# Side-chain replacements in a minibinder against a Bacteroidota putative endonuclease

The starting design was a helical, 80-residue minibinder that rested its second and third helices against a putative endonuclease from Bacteroidota.

Target sequence: MSQYNFFTYILTNYNKTVLYTGVTNDLNQRLYEHYFGVAQGESFTSKYKCYYLIWFERHQFINHAIEREKEIKGWTREKKVKLIEQENPNWDFLNKEIMEWPPIFTD

Starting binder: MLEELKSVLAEMKRQFAIAKQSEDPGERARIFRKLSDLDDKFYALLEALKKQGMAEKVRPVEDEFDRLMEEIFDFEMSLQ

Binder helix 2 formed salt bridges with target Glu42 and Lys47, and both helices packed against target Phe44 and Tyr48. Helix 3 also reached target Tyr20, Thr21, Lys73 and Lys80. All structures and binding effects here were computed, not measured. Each mutant was compared with the parent, meaning the best design up to that point.

## Isoleucine in place of Asp39, tryptophan in place of Met69

Both original residues touched target Phe44 and Tyr48, and Asp39 also paired with target Lys47. With these replacements, the binder likely ranked alongside the parent, which was retained. Tryptophan added target Val18 and Cys50, perhaps offsetting the polar bonds that isoleucine could not make.

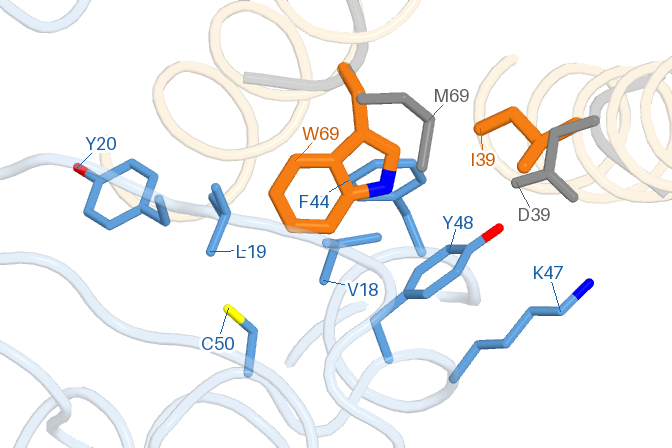
Ile39 and Trp69 near target Phe44, Lys47 and Tyr48, with old side chains gray, new ones orange and target residues blue. Throughout, dashed lines are the polar contacts of just the one model drawn; the discussion ignores those that don't recur across predictions.

## Histidine in place of Arg67, leucine in place of Phe73

Binder Arg67 grazed target Lys73 and Trp75, while binder Phe73 lay against target Val18, Tyr20, Phe44, Thr45 and Tyr48. Predicted binding improved, and this mutant became the parent. Histidine hydrogen-bonded to the backbone of target Lys73 and Trp75, and leucine kept target Tyr20, Phe44 and Thr45. Either replacement, or both, could have supplied the gain.

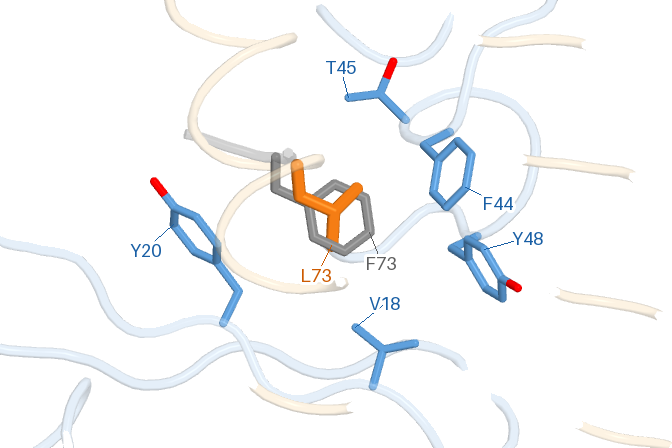
Leucine in place of Phe73, near target Tyr20, Phe44 and Thr45.

## Arginine in place of Met69

Met69 rested on target Phe44 and Tyr48. The arginine mutant looked like a large step backward in the predictions. It could not be placed reliably, but burying a charge in this aromatic patch was plausibly costly.

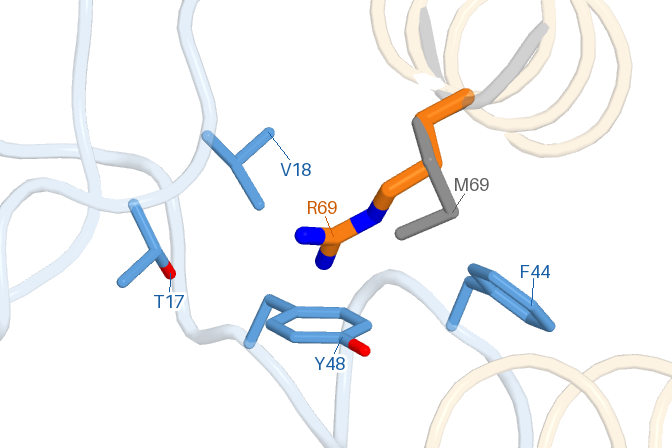
Arg69 overlaid on the parent's pose, near target Phe44 and Tyr48.

## Valine in place of Leu73

Leu73 touched target Tyr20, Phe44 and Thr45. Valine brought a large predicted affinity loss. It kept only Tyr20, suggesting that it was too short to span this site.

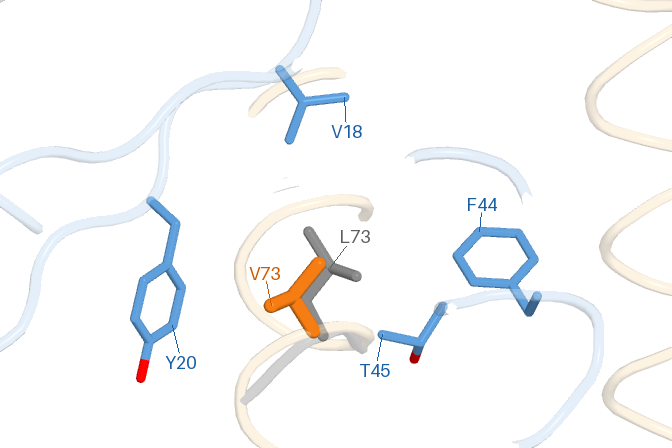
Valine in place of Leu73, near target Tyr20 and Phe44.

## Phenylalanine in place of Ser36, tyrosine in place of Asp66

Ser36 hydrogen-bonded to target Lys47, and Asp66 touched target Arg77. With both replacements, the binder likely ranked below the parent. Phenylalanine met target Ser43 and Lys47 without serine's hydrogen bonds, while tyrosine met target Thr17 and Arg77. Their effects could not be separated.

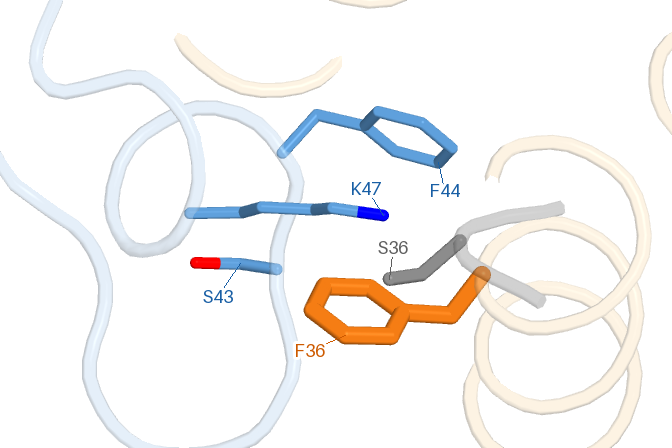
Phenylalanine in place of Ser36, near target Ser43 and Lys47.

## Serine in place of Glu70, asparagine in place of Leu73

Glu70 bonded to target Thr21, Lys73 and Lys80, while Leu73 covered target Tyr20, Phe44 and Thr45. Predicted binding weakened sharply, and no dependable structure emerged. Serine's shortness, asparagine's polarity or both may have been responsible.

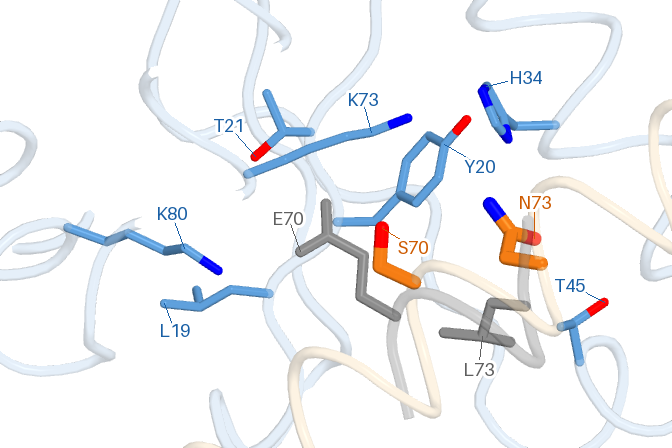
The Ser70 and Asn73 replacements, near target Tyr20, Thr21 and Lys80.

## Glutamine in place of Asp39

Asp39 paired with target Lys47 and hydrogen-bonded to target Tyr48. The glutamine mutant looked like a major setback in the models. It kept the hydrogen bond but lost the salt bridge, suggesting that charge mattered. Isoleucine had lost that bridge too, but with tryptophan at position 69 possibly compensating.

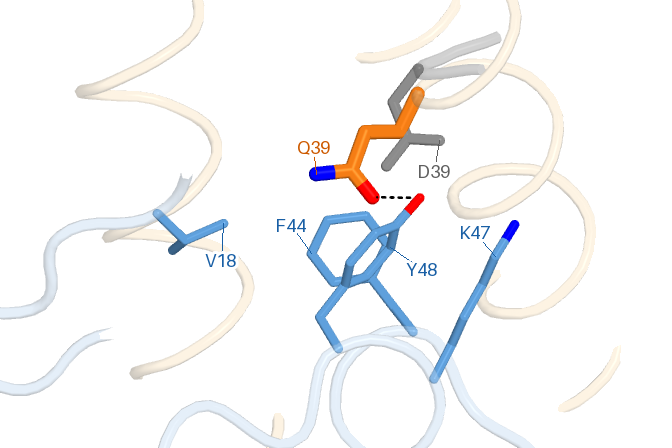
Glutamine in place of Asp39, near target Lys47 and Tyr48.

## Glutamate in place of Asp66

Asp66 leaned on target Arg77. Lengthening it to glutamate gave a predicted affinity loss. Glutamate gained a salt bridge to that arginine, so the contacts did not explain the result.

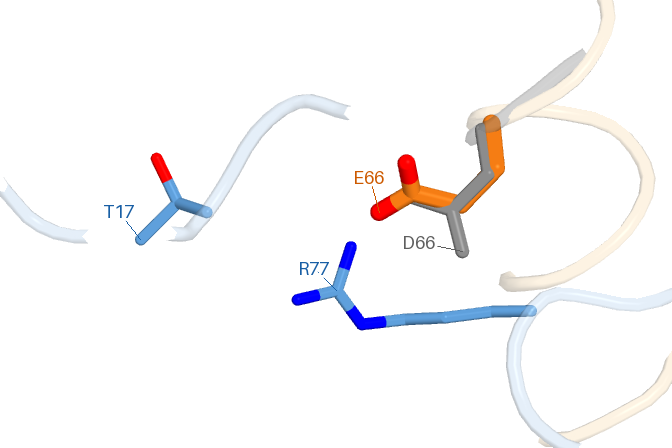
Glutamate in place of Asp66, near target Thr17 and Arg77.

## Phenylalanine in place of Met77

Met77 touched target Tyr20 and His34. With phenylalanine, the binder likely ranked level with the parent, and methionine stayed. The ring kept both contacts and added target Thr45, suggesting that either hydrophobic side chain sufficed.

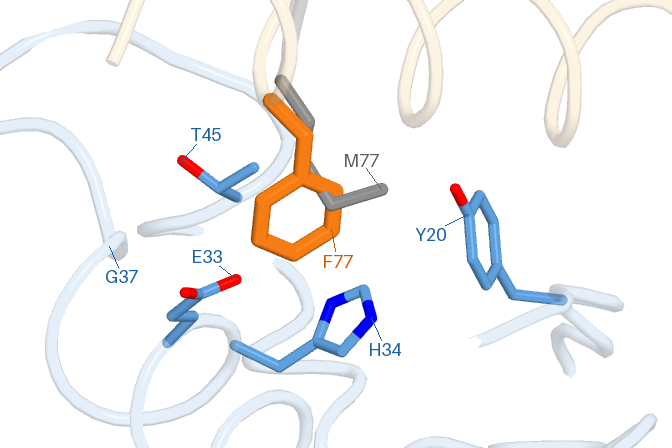
Phenylalanine in place of Met77, near target Tyr20, His34 and Thr45.

## Asparagine in place of Phe32

Phe32 only brushed target Phe44. With asparagine, predicted binding held steady, leaving the parent unchanged. Asparagine touched target Ser43 and hydrogen-bonded to the Phe44 backbone, but binder Leu73 and Glu76 stopped packing against Phe44, perhaps cancelling any benefit.

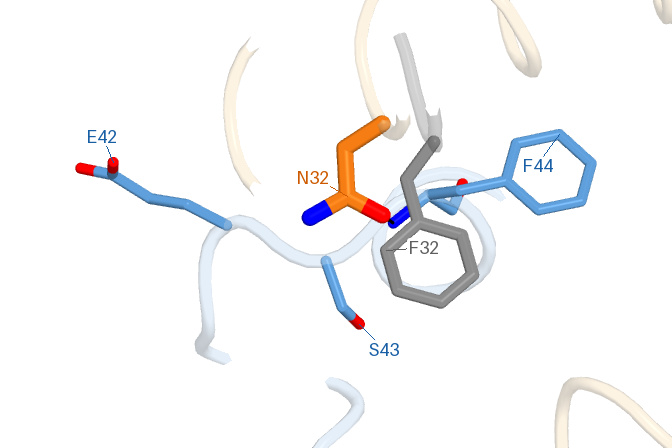
Asparagine in place of Phe32, near target Ser43 and Phe44.

## Tyrosine in place of Asp40

Asp40 formed a salt bridge with target Lys47. The tyrosine mutant looked far weaker in the predictions. Its neutral ring scarcely contacted the lysine, again suggesting that this target residue favored acidic partners.

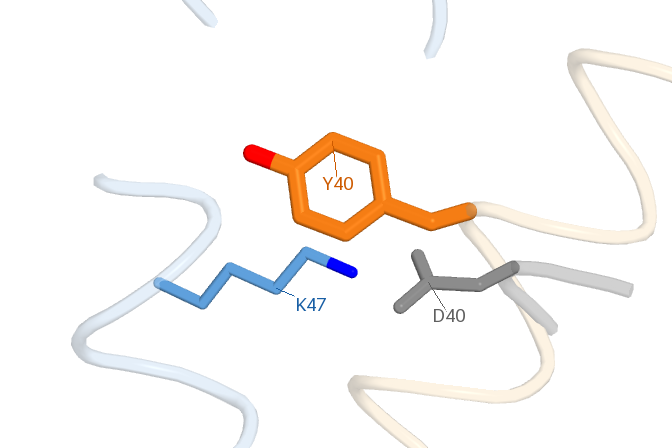
Tyrosine in place of Asp40, near target Lys47.

## Asparagine in place of Asp74

Asp74 hydrogen-bonded to target Tyr20 and paired with target Lys73. Asparagine lowered predicted affinity. The hydrogen bond survived, but the lysine lost its salt bridges to binder positions 74 and 70. Since asparagine and aspartate are similar in shape, charge was the likely cause.

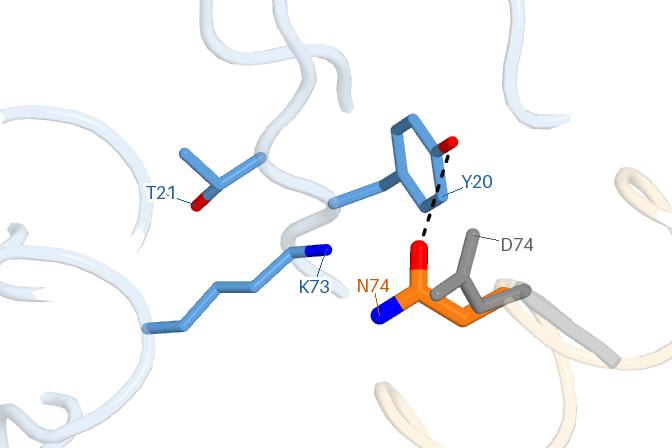
Asparagine in place of Asp74, near target Tyr20 and Lys73.

## Tyrosine in place of Ser36, aspartate in place of Met69

Ser36 bonded to target Lys47, and Met69 covered target Phe44 and Tyr48. This mutant likely ranked far below the parent, and its placement was uncertain. Charge at position 69 was again a suspect, although tyrosine could have contributed.

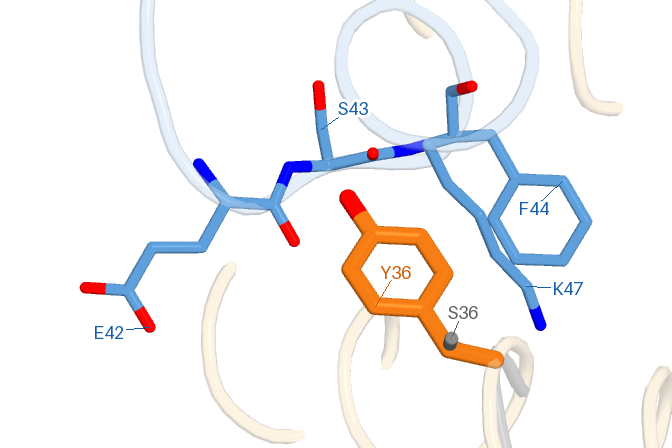
Tyr36 overlaid on the parent's pose, near target Phe44 and Lys47.

## Lysine in place of Leu73

Leu73 sat against target Tyr20, Phe44 and Thr45. With lysine, modelled binding was about the same, and leucine was retained. Lysine kept Tyr20 and hydrogen-bonded to target His34. Its long carbon chain probably offered the reach that valine lacked.

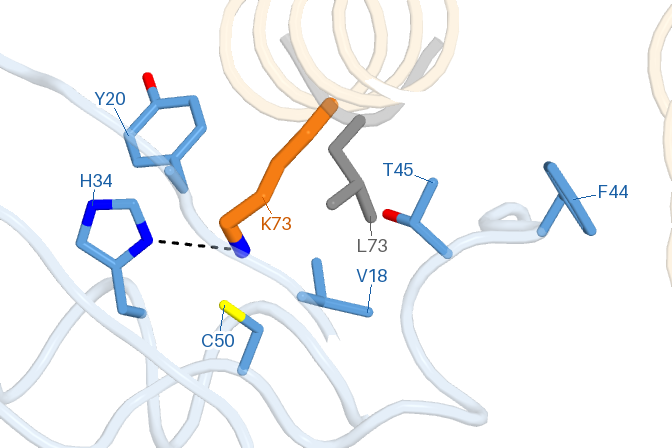
Lysine in place of Leu73, near target Tyr20 and His34.

## Glutamine in place of Asp66

Asp66 contacted target Arg77. The glutamine mutant looked like a step backward in predicted binding. It left the arginine for a hydrogen bond to the backbone of target Thr17. As with glutamate, a longer side chain may have fitted less well despite its new bond.

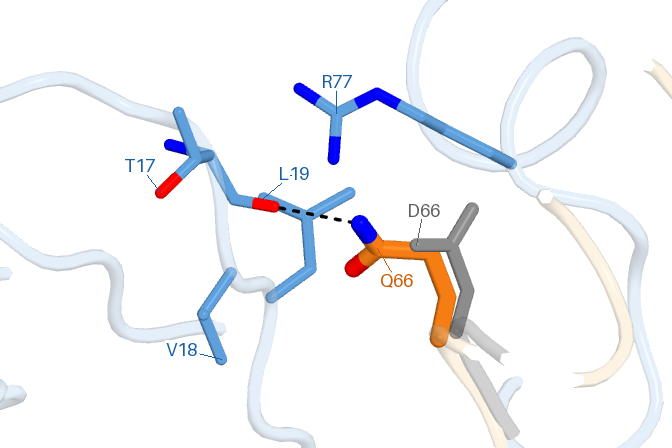
Glutamine in place of Asp66, near target Thr17 and Arg77.

## Alanine in place of Asp63, valine in place of Glu70

Asp63 touched target Thr76, while Glu70 engaged target Tyr20, Thr21, Lys73 and Lys80. Predicted affinity fell steeply, with no trustworthy model of the complex. Valine's side chain cannot hydrogen-bond to Thr21, a possible cause, though alanine may have shared the blame.

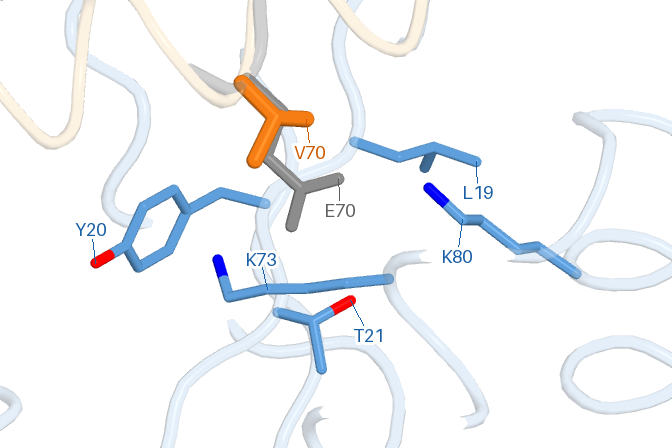
Val70 overlaid on the parent's pose, near target Tyr20 and Thr21.

## Isoleucine in place of Ser36

Ser36 made hydrogen bonds with target Lys47. With isoleucine, the binder likely ranked above the parent, and the replacement was carried forward. Isoleucine packed against target Phe44 and Lys47, and binder Phe32 settled onto Phe44 too. Added nonpolar contact apparently outweighed the lost hydrogen bonds.

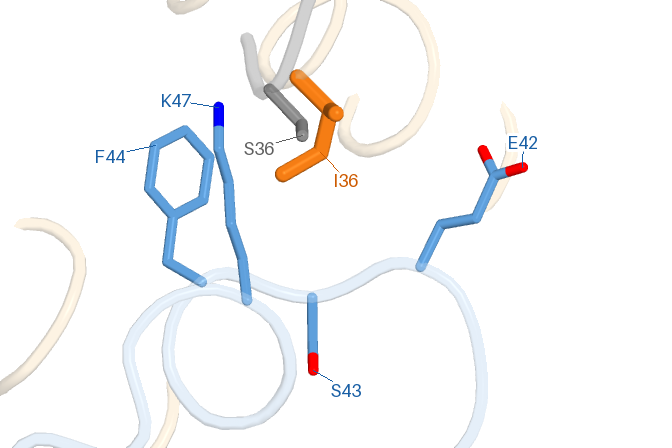
Isoleucine in place of Ser36, near target Phe44 and Lys47.

## Glutamine in place of Glu70

Glu70 touched target Tyr20, hydrogen-bonded to target Thr21 and paired with target Lys73 and Lys80. With glutamine, predicted binding improved, giving a new parent. Both salt bridges disappeared, but glutamine kept the Thr21 backbone bond and packed against target Tyr20, Thr21 and Lys73. An amide sheds water more easily than a carboxylate, which may explain the gain.

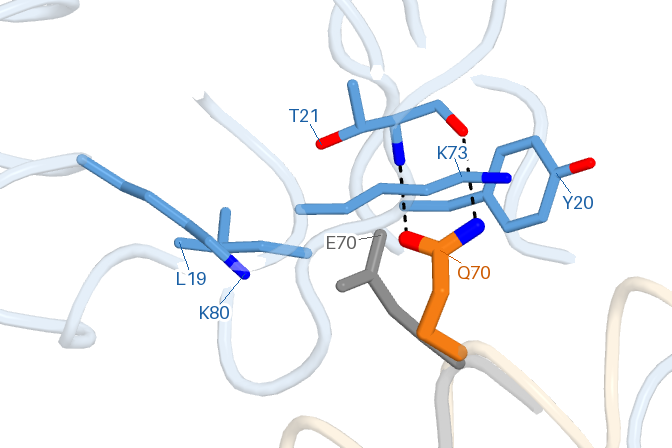
Glutamine in place of Glu70, near target Tyr20, Thr21 and Lys73.

## The best design and what the predictions favored

The best design combined Ile36, His67, Gln70 and Leu73, and was predicted to bind far better than the start, with a confidently modelled interface.

Final binder: MLEELKSVLAEMKRQFAIAKQSEDPGERARIFRKLIDLDDKFYALLEALKKQGMAEKVRPVEDEFDHLMQEILDFEMSLQ

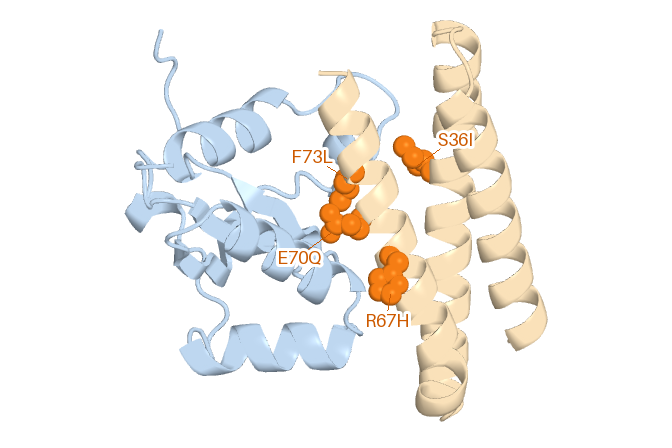
The final complex, with the target pale blue, the binder pale orange and side chains changed from the start as orange spheres.

On binder helix 2, the predictions favored isoleucine at 36 against target Phe44, and aspartates at 39 and 40 facing target Lys47. On helix 3, they favored a hydrophobic residue at 69 over target Phe44 and Tyr48, and enough reach at 73, from leucine or lysine. Preferred polar residues were aspartate at 66 beside target Arg77, glutamine at 70 against target Thr21, and aspartate at 74 beside target Lys73. Histidine at 67 bonded to the target backbone but was never tested alone. Binder positions 32 and 77 tolerated the replacements tried.

The predictions argued against removing the acids at binder positions 39, 40 and 74, lengthening 66, placing a charge at 69 or shrinking 73 to valine. Short side chains at 70 also looked risky, though they appeared only in double mutants.